The target is the exosporium leader peptide from Paenibacillus, possibly just one domain of it: MTTQFLDSRLSLNNTSSSGTEPLTTTPTLYGDIGLQTVNAIGTPNVNDVRIQLWGMVGVFRSAANTVDIFVERGGTGVFGTGTLIFSLNIELSAGPGHRDLTFVTGDFPPLADVVTGQIRYSTYLSINDPSPVILSGPVTFIGSASAGTS

The starting antibody Fv, with its heavy chain (HC) and light chain (LC) each numbered sequentially: VH: QVQLVQSGAEVKKPGSSVKVSCKASGGTSDYTVYSWVRQAPGQGLEWMGGILAQVGDTNYAQKFQGRVTITADESTSTAYMELSSLRSEDTAVYYCARRDFYFDSSSSYSAYITEIWGQGTTVTVSS VL: QSALTQPASVSASPGQSITISCTGTSSDVRGSLVVSWYQQHPGKAPKLLIFDDSYRLSGVSHRFSGSKSGNTASLTISGLQAEDEADYYCASRSFRSPKVFGTGTKVTVL

Predicted structure:
Amino acid sequence: MTTQFLDSRLSLNNTSSSGTEPLTTTPTLYGDIGLQTVNAIGTPNVNDVRIQLWGMVGVFRSAANTVDIFVERGGTGVFGTGTLIFSLNIELSAGPGHRDLTFVTGDFPPLADVVTGQIRYSTYLSINDPSPVILSGPVTFIGSASAGTS
Amino acid sequence: QVQLVQSGAEVKKPGSSVKVSCKASGGTSDYTVYSWVRQAPGQGLEWMGGILAQVGDTNYAQKFQGRVTITADESTSTAYMELSSLRSEDTAVYYCARRDFYFDSSSSYSAYITEIWGQGTTVTVSS
Amino acid sequence: QSALTQPASVSASPGQSITISCTGTSSDVRGSLVVSWYQQHPGKAPKLLIFDDSYRLSGVSHRFSGSKSGNTASLTISGLQAEDEADYYCASRSFRSPKVFGTGTKVTVL
């Protein structure tokens, strides 16, 4: 019983808690990977590709707000140009401080995307209110692609 | 202590625009949000929108989307609200509010806010 | 569209305590309400008393307290005094709505 490994990619925007950039209400690109699927093409596994995705976003705020995390398959790095595969709205309750927001998700890409040989996955962040939420970090996004039923 | 002074009362015709200013004196916060709130005669408060001054990021109430523009000029510590396509229903007192956010420079997660309001600007829309 | 409902008026005698409720619709429950409370005397600008449900601003009397349970936030004024006679507004954000003011409550001190 063997799962076929296809690819693993990392997007490491910030690996420490030193960032000072405020988030905005416009969803903005913070992670971007291209997972290779070439080795599944021309095999029985081509219809059985699965993607695993992980990410972490460190934020700091002084007042309550909400952070949206989006993941798209494909697109151009502008929110809304790809296929939305994951959406998470996280409420940051009152009380100043750092919050470490993690997410785990995945995808079963259609054959049409697999046969292109590479599938883009990108993450976007936004807030619901202009009250400051600082993207202090870390900001990481990791993916792997595998294939096979057994 | 920060104080907010708004521009004076205005009388406008339907279909025109109004631009109200809100000038702050003092203040050295890490981040500042200016908000605009109106109150029609005898009515409650109605939030219109706000702006994070240091960034220019805005949020508007859906009712005003497309008619309201909120801006801030950090060099003069002044916020502006412009409302277009005025109607008689837009007759109200327009308030600006400034919320300042202070972050402790240490990593101790300490922070606080303050908020002050301007005196209000009466806008009357009549034919 | 989201709305915040408050009682139209509340009255009590000096020294008594009152509670003003602020209730969102059931669709706002999933978006968790974060509520601020404002006081407005006639002809004056509003004043922020409480932000983020229960945090009192510096210089606001400890007689004012805020709380939240489920989809209802409450402002309690203990030891009611004549100067507390004013209009009171809650304001909140939900998951699907920008900031909204409540309908307002007129407090009368008898």

Every structure and outcome here is a computed prediction, not a laboratory measurement.

Problem: Is LC Gly31Leu + LC Ser32Gly a predicted upgrade?

Solution: No, a downgrade. In CDR-L1, LC Ser32 hydrogen-bonds to target Glu91 through both backbone and side chain. Neither new residue holds a steady contact, and CDR-L3 loses its links to target Ala64 and Asn89. These losses probably explain the drop, though neither substitution can be singled out.

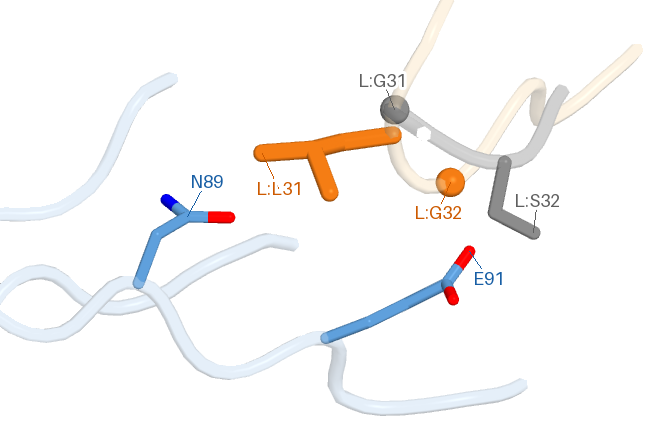
LC Gly31Leu + LC Ser32Gly near target Asn89 and Glu91, with old side chains gray, new ones orange and target residues blue. Throughout, dashed lines are the polar contacts of just the one model drawn; a bond that most other predictions lack is treated as absent in the text.

Problem: Is the LC Gly31Ala + LC Phe95Asp candidate predicted to bind more tightly than the starting design?

Solution: No, modelled binding is weaker. LC Phe95 in CDR-L3 rests against target Asn89, whereas the small, charged aspartate finds no lasting partner. LC position 31 only grazes target Glu91 either way. Some packing against target Ala64 and Ala94 also disappears, which may add to the cost.

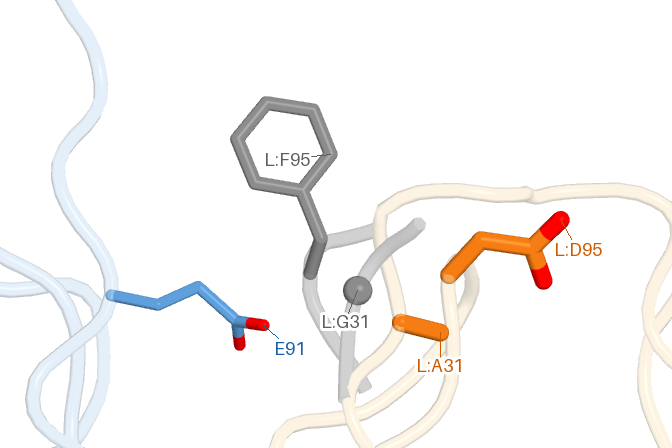
LC Gly31Ala + LC Phe95Asp near target Glu91, with the old binder laid onto the new pose.

Problem: If I introduce HC Phe103Tyr + LC Asp52Asn, does predicted binding go down?

Solution: Yes, it drops sharply. HC Phe103 in CDR-H3 nestles among target Phe60, Arg61, Ser62 and Pro132, but tyrosine keeps only Phe60. In CDR-L2, the neutral LC Asn52 bonds to the target backbone at Ser62 instead of Ala64, and the pose shifts. Either the added hydroxyl or the lost charge could be responsible.

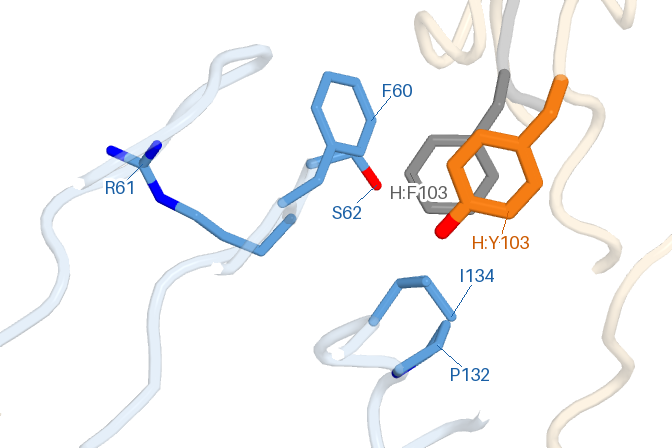
HC Phe103Tyr among target Phe60, Arg61, Ser62, Pro132 and Ile134.

Problem: Before HC Tyr109Arg + LC Phe95Tyr goes on an order sheet, is it expected to hurt binding?

Solution: No, it's essentially neutral. In CDR-H3, arginine gives up HC Tyr109's contact with target His98. Meanwhile, LC Tyr95 keeps a ring against target Asn89 and also reaches Thr66. The loss and gain may cancel, or both may matter little. The starting design stays.

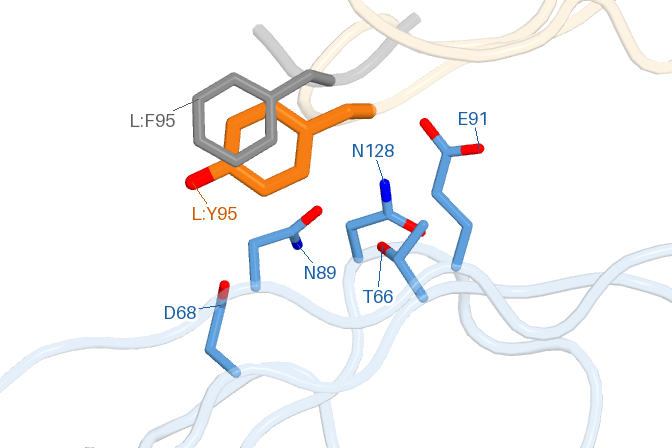
LC Phe95Tyr near target Thr66, Asn89 and Glu91.

Problem: Is LC Ser32Gly + LC Asp52Glu a computed upgrade?

Solution: Yes, an upgrade. Glutamate keeps aspartate's charge and its hydrogen bond to the backbone of target Ala64, and, being one carbon longer, also lies against Ala63. Packing on target Ala94 is lost, as are LC Ser32's bonds to target Glu91. The longer reach, a more flexible CDR-L1, or both may outweigh those losses. Both substitutions carry forward.

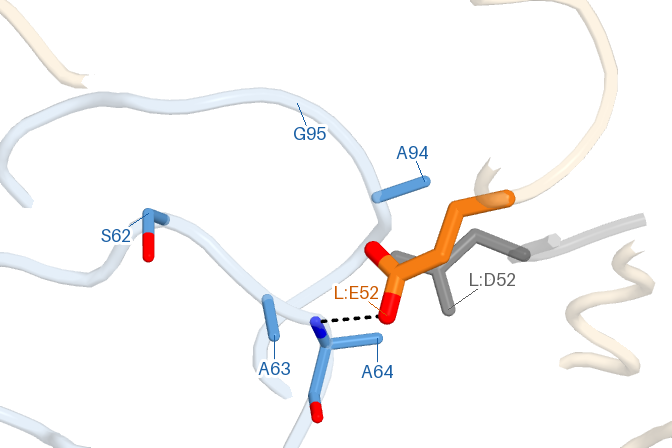
LC Asp52Glu beside target Ala63, Ala64 and Ala94.

Problem: Is HC Ala111Val + LC Arg93Tyr predicted to bind more tightly than the best design so far?

Solution: Yes, modelled binding is tighter. In CDR-H3, valine retains alanine's contacts with target Phe60 and Ser62 and adds Pro96. In CDR-L3, tyrosine gives up arginine's salt bridge to target Asp129 but still bonds to Asn128, covers Ala64 and Asn65, and hydrogen-bonds to both backbone and side chain of Thr66. A ring with a polar tip seems suited to these small and polar residues, although valine may share the credit. Both substitutions are kept.

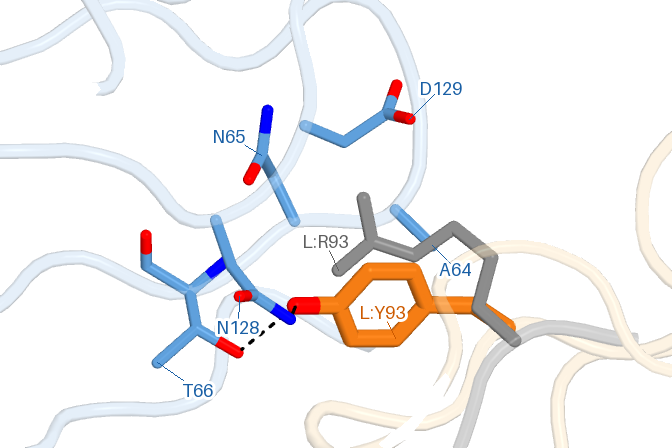
LC Arg93Tyr among target Ala64, Asn65, Thr66, Asn128 and Asp129.

Problem: If I make HC Gly50Phe + LC Gly31Asn, does modelled binding fall?

Solution: Yes, steeply. HC Gly50 in CDR-H2 sits at the edge of target Pro130, and the LC Gly31 backbone now bonds to target Glu91 and Ser93. The candidate cannot be placed reliably, so its contacts are unknown. One or both glycines may occupy spots with little room for a side chain.

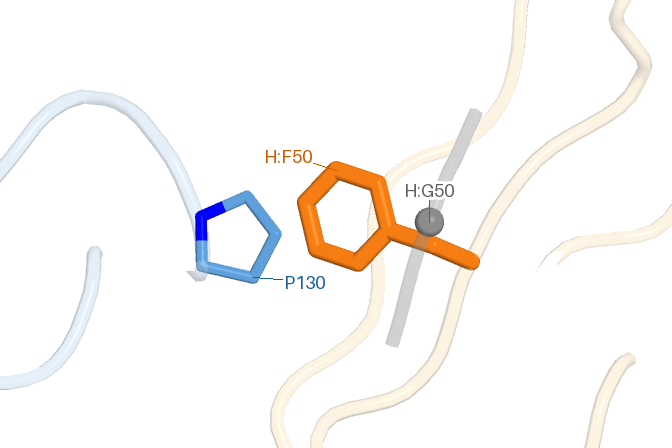
HC Gly50Phe near target Pro130.

Problem: Would HC Tyr31Trp + HC Phe101Ile hurt predicted binding?

Solution: Yes, it suffers badly. In CDR-H1, tryptophan touches the same target residues as tyrosine: Pro22, Pro132 and Ile134. In CDR-H3, isoleucine keeps target Pro132 but loses Ser62 and Ala63. A flat ring may span those two target loops better than a branched chain, though the bulkier tryptophan could also contribute.

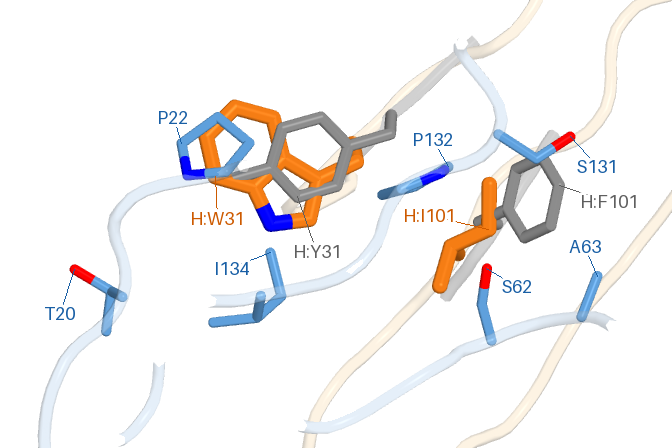
HC Tyr31Trp + HC Phe101Ile near target Pro22, Ser62, Ala63, Pro132 and Ile134.

Problem: Does LC Gly31Ser + LC Glu52Trp come out as a predicted upgrade?

Solution: No, a downgrade. Tryptophan spreads across target Arg61 to Ala64 and the stretch around Ser93. However, it forfeits the salt bridge that LC Glu52 now makes with target Arg61, along with the Ala64 hydrogen bond. LC Ser31 also loses glycine's backbone bonds. Broader packing apparently fails to repay these polar links.

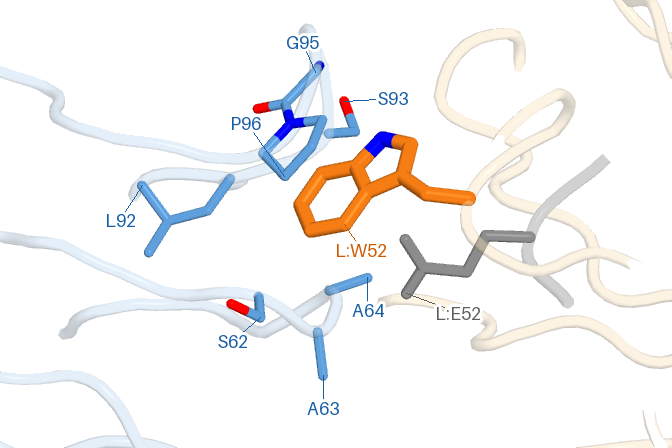
LC Glu52Trp beside target Ser62, Ala63, Ala64, Ser93 and Pro96.

Problem: Is HC Phe101His + LC Arg30Lys expected to bind more tightly than the best design so far?

Solution: No, predicted binding weakens. Histidine keeps target Ser62 and Pro132 and adds a hydrogen bond to Ser62, but loses Ala63. LC position 30 in CDR-L1 stays peripheral, while neighboring LC Gly31 loses its bond to target Glu91. The smaller, more polar ring or a disturbed CDR-L1 may be the cause.

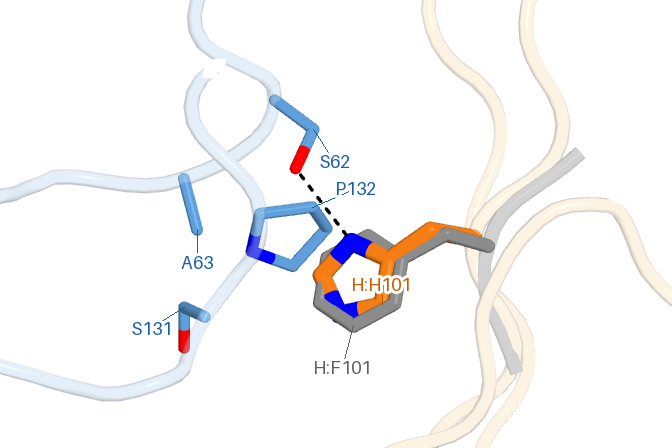
HC Phe101His near target Ser62, Ala63, Ser131 and Pro132.

Problem: If I introduce HC Tyr31Leu + HC Tyr109Val, does computed binding go down?

Solution: No, it holds steady. Leucine loses target Ile134 but still covers Pro22 and Pro132, so a sizeable nonpolar side chain may suffice there. Valine gives up HC Tyr109's current contact with target Phe60, again suggesting that this tyrosine is dispensable. Neither substitution is kept.

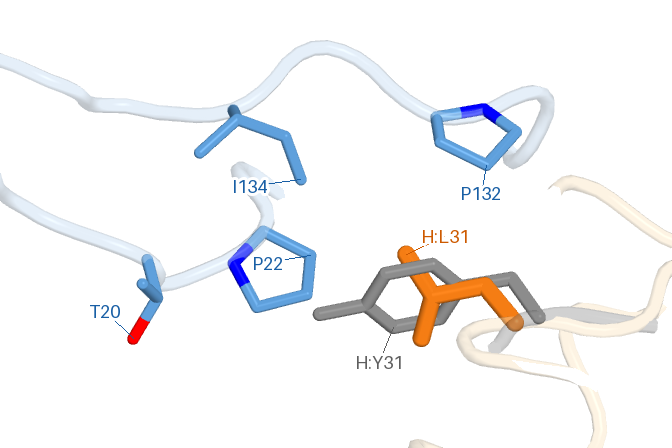
HC Tyr31Leu near target Thr20, Pro22, Pro132 and Ile134.

Problem: Before I order HC Leu52Val + LC Gly32Glu, is it predicted to harm binding?

Solution: Yes, severely. HC Leu52 in CDR-H2 leans on target Pro130, and LC Gly32 lies close to target Glu91. No trustworthy pose emerges, so any explanation is tentative: valine may be too short, or the new glutamate may be repelled by the target's.

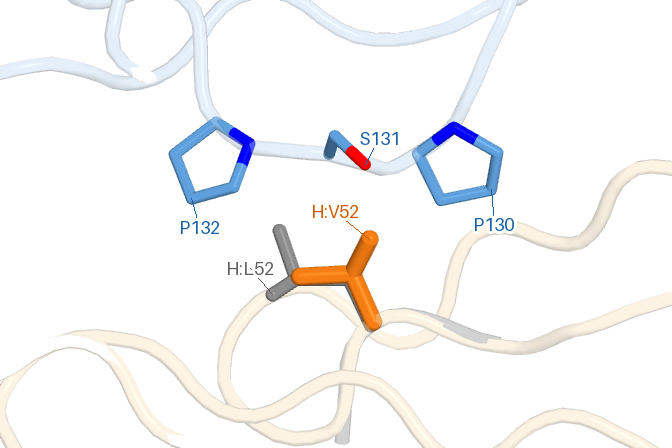
HC Leu52Val laid onto the earlier design's pose, near target Pro130, Ser131 and Pro132.

Problem: Is HC Ile51Ala + LC Val34Ala a modelled upgrade?

Solution: No, a downgrade. LC Val34 in CDR-L1 fits against target Ala64 and Ser93, whereas alanine only brushes the surface, and LC Gly31 loses its bond to target Glu91. HC position 51 in CDR-H2 hardly meets the target either way, so any cost there is probably indirect.

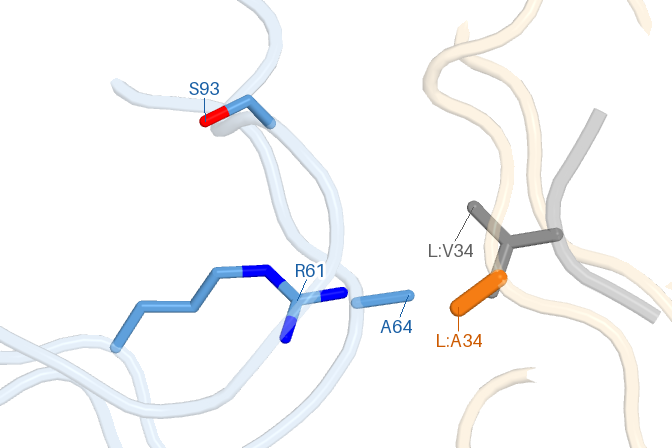
LC Val34Ala near target Arg61, Ala64 and Ser93.

Problem: Does HC Tyr31Ala + LC Phe95Leu tighten predicted binding relative to the best design so far?

Solution: No, it is much weaker. Alanine keeps only target Pro132, abandoning Pro22 and Ile134, and hydrogen bonds to target Thr25, Glu91 and Asn128 vanish elsewhere. LC Leu95 settles against target Thr66, which phenylalanine now only skims. Shrinking HC position 31 looks the likelier cause, but it is not tested alone.

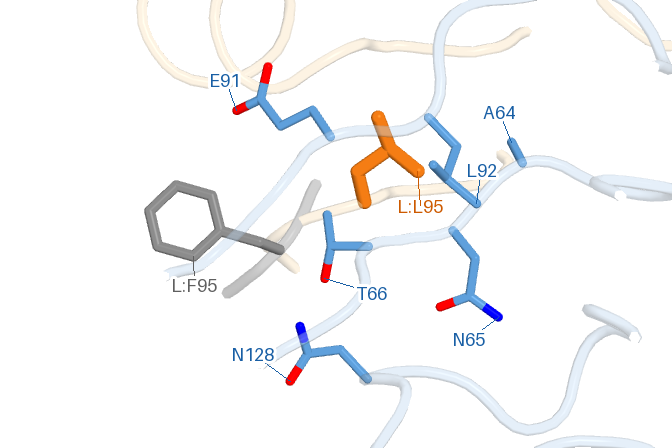
LC Phe95Leu near target Thr66, Glu91 and Asn128.

Problem: With HC Ile51Phe + LC Glu52Gln, does expected binding drop?

Solution: Yes, a long way. Glutamine has glutamate's length but lacks the charge for a salt bridge to target Arg61. Phenylalanine could also distort CDR-H2, where HC Ile51 scarcely reaches target Pro130. The modelled placement is too uncertain for contacts to settle the matter.

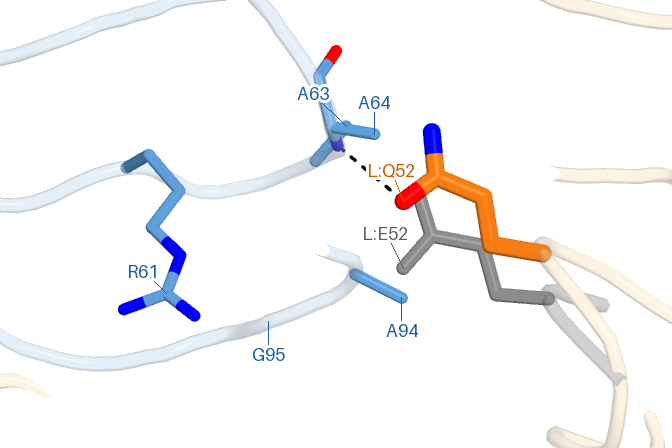
LC Glu52Gln near target Arg61, Ala63 and Ala64.

Problem: Is HC Tyr31Leu + HC Val55Pro expected to hurt binding?

Solution: Yes, predicted binding suffers. This time leucine keeps target Pro132 and Ile134 and loses Pro22. HC position 55 stays on the fringe of target Pro22 and Thr24, so the contacts explain little. Since HC Tyr31Leu is tolerated in another pairing, proline's constraint on the CDR-H2 backbone is a plausible cause.

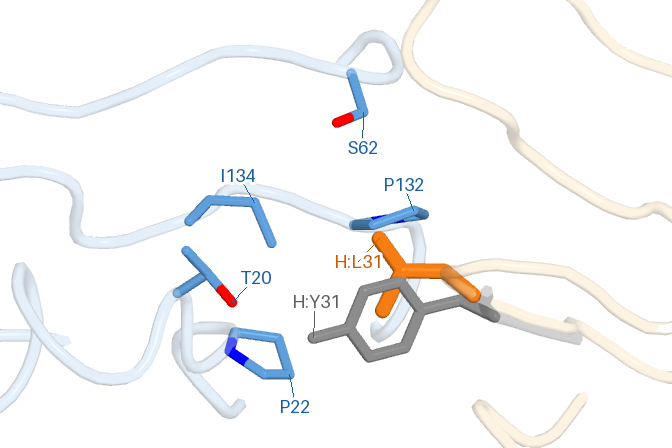
HC Tyr31Leu near target Pro22, Ser62, Pro132 and Ile134.

The best design overall carries HC Ala111Val + LC Ser32Gly + LC Asp52Glu + LC Arg93Tyr. Its interface is confidently modelled, and it is predicted to bind far better than the start: VH: QVQLVQSGAEVKKPGSSVKVSCKASGGTSDYTVYSWVRQAPGQGLEWMGGILAQVGDTNYAQKFQGRVTITADESTSTAYMELSSLRSEDTAVYYCARRDFYFDSSSSYSVYITEIWGQGTTVTVSS VL: QSALTQPASVSASPGQSITISCTGTSSDVRGGLVVSWYQQHPGKAPKLLIFEDSYRLSGVSHRFSGSKSGNTASLTISGLQAEDEADYYCASYSFRSPKVFGTGTKVTVL

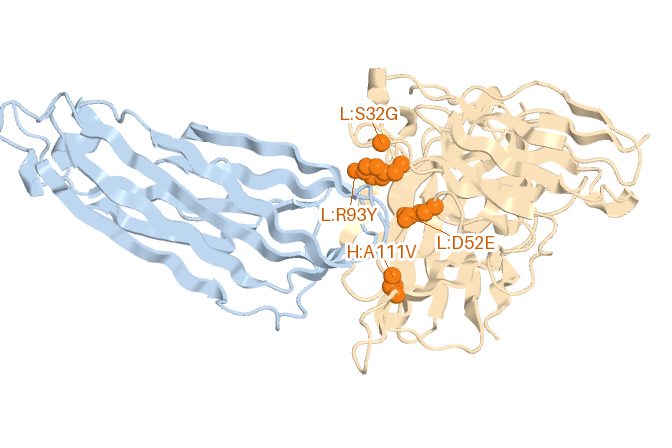
The final complex, with the target pale blue, the binder pale orange and side chains that differ from the start as orange spheres.

The predictions favor a binder that grips target Phe60 to Thr66 with both chains, though every substitution comes paired, so preferences at single positions are inferences. On the light chain, that means a long acidic side chain at LC 52 for target Arg61, a hydrogen-bonding ring at LC 93 for target Thr66 and Asn128, and valine's bulk at LC 34. On the heavy chain, it means phenylalanine rings at HC 101 and HC 103 and a compact nonpolar residue at HC 111.

Around that center, the target's prolines appear to want sizeable hydrophobic partners at HC 31 and HC 52, while the unchanged HC Asp57, HC Thr58 and HC Asn59 supply hydrogen bonds to target Thr25 and Asn128. HC 109 looks forgiving, and LC 95 appears to accept either phenylalanine or tyrosine.

The predictions discourage replacing the glycine at LC 31, adding bulk at HC 50, placing an acid at LC 32, removing the charge at LC 52, or trimming packing residues to alanine. They favor modest extensions that add packing while keeping polar groups paired.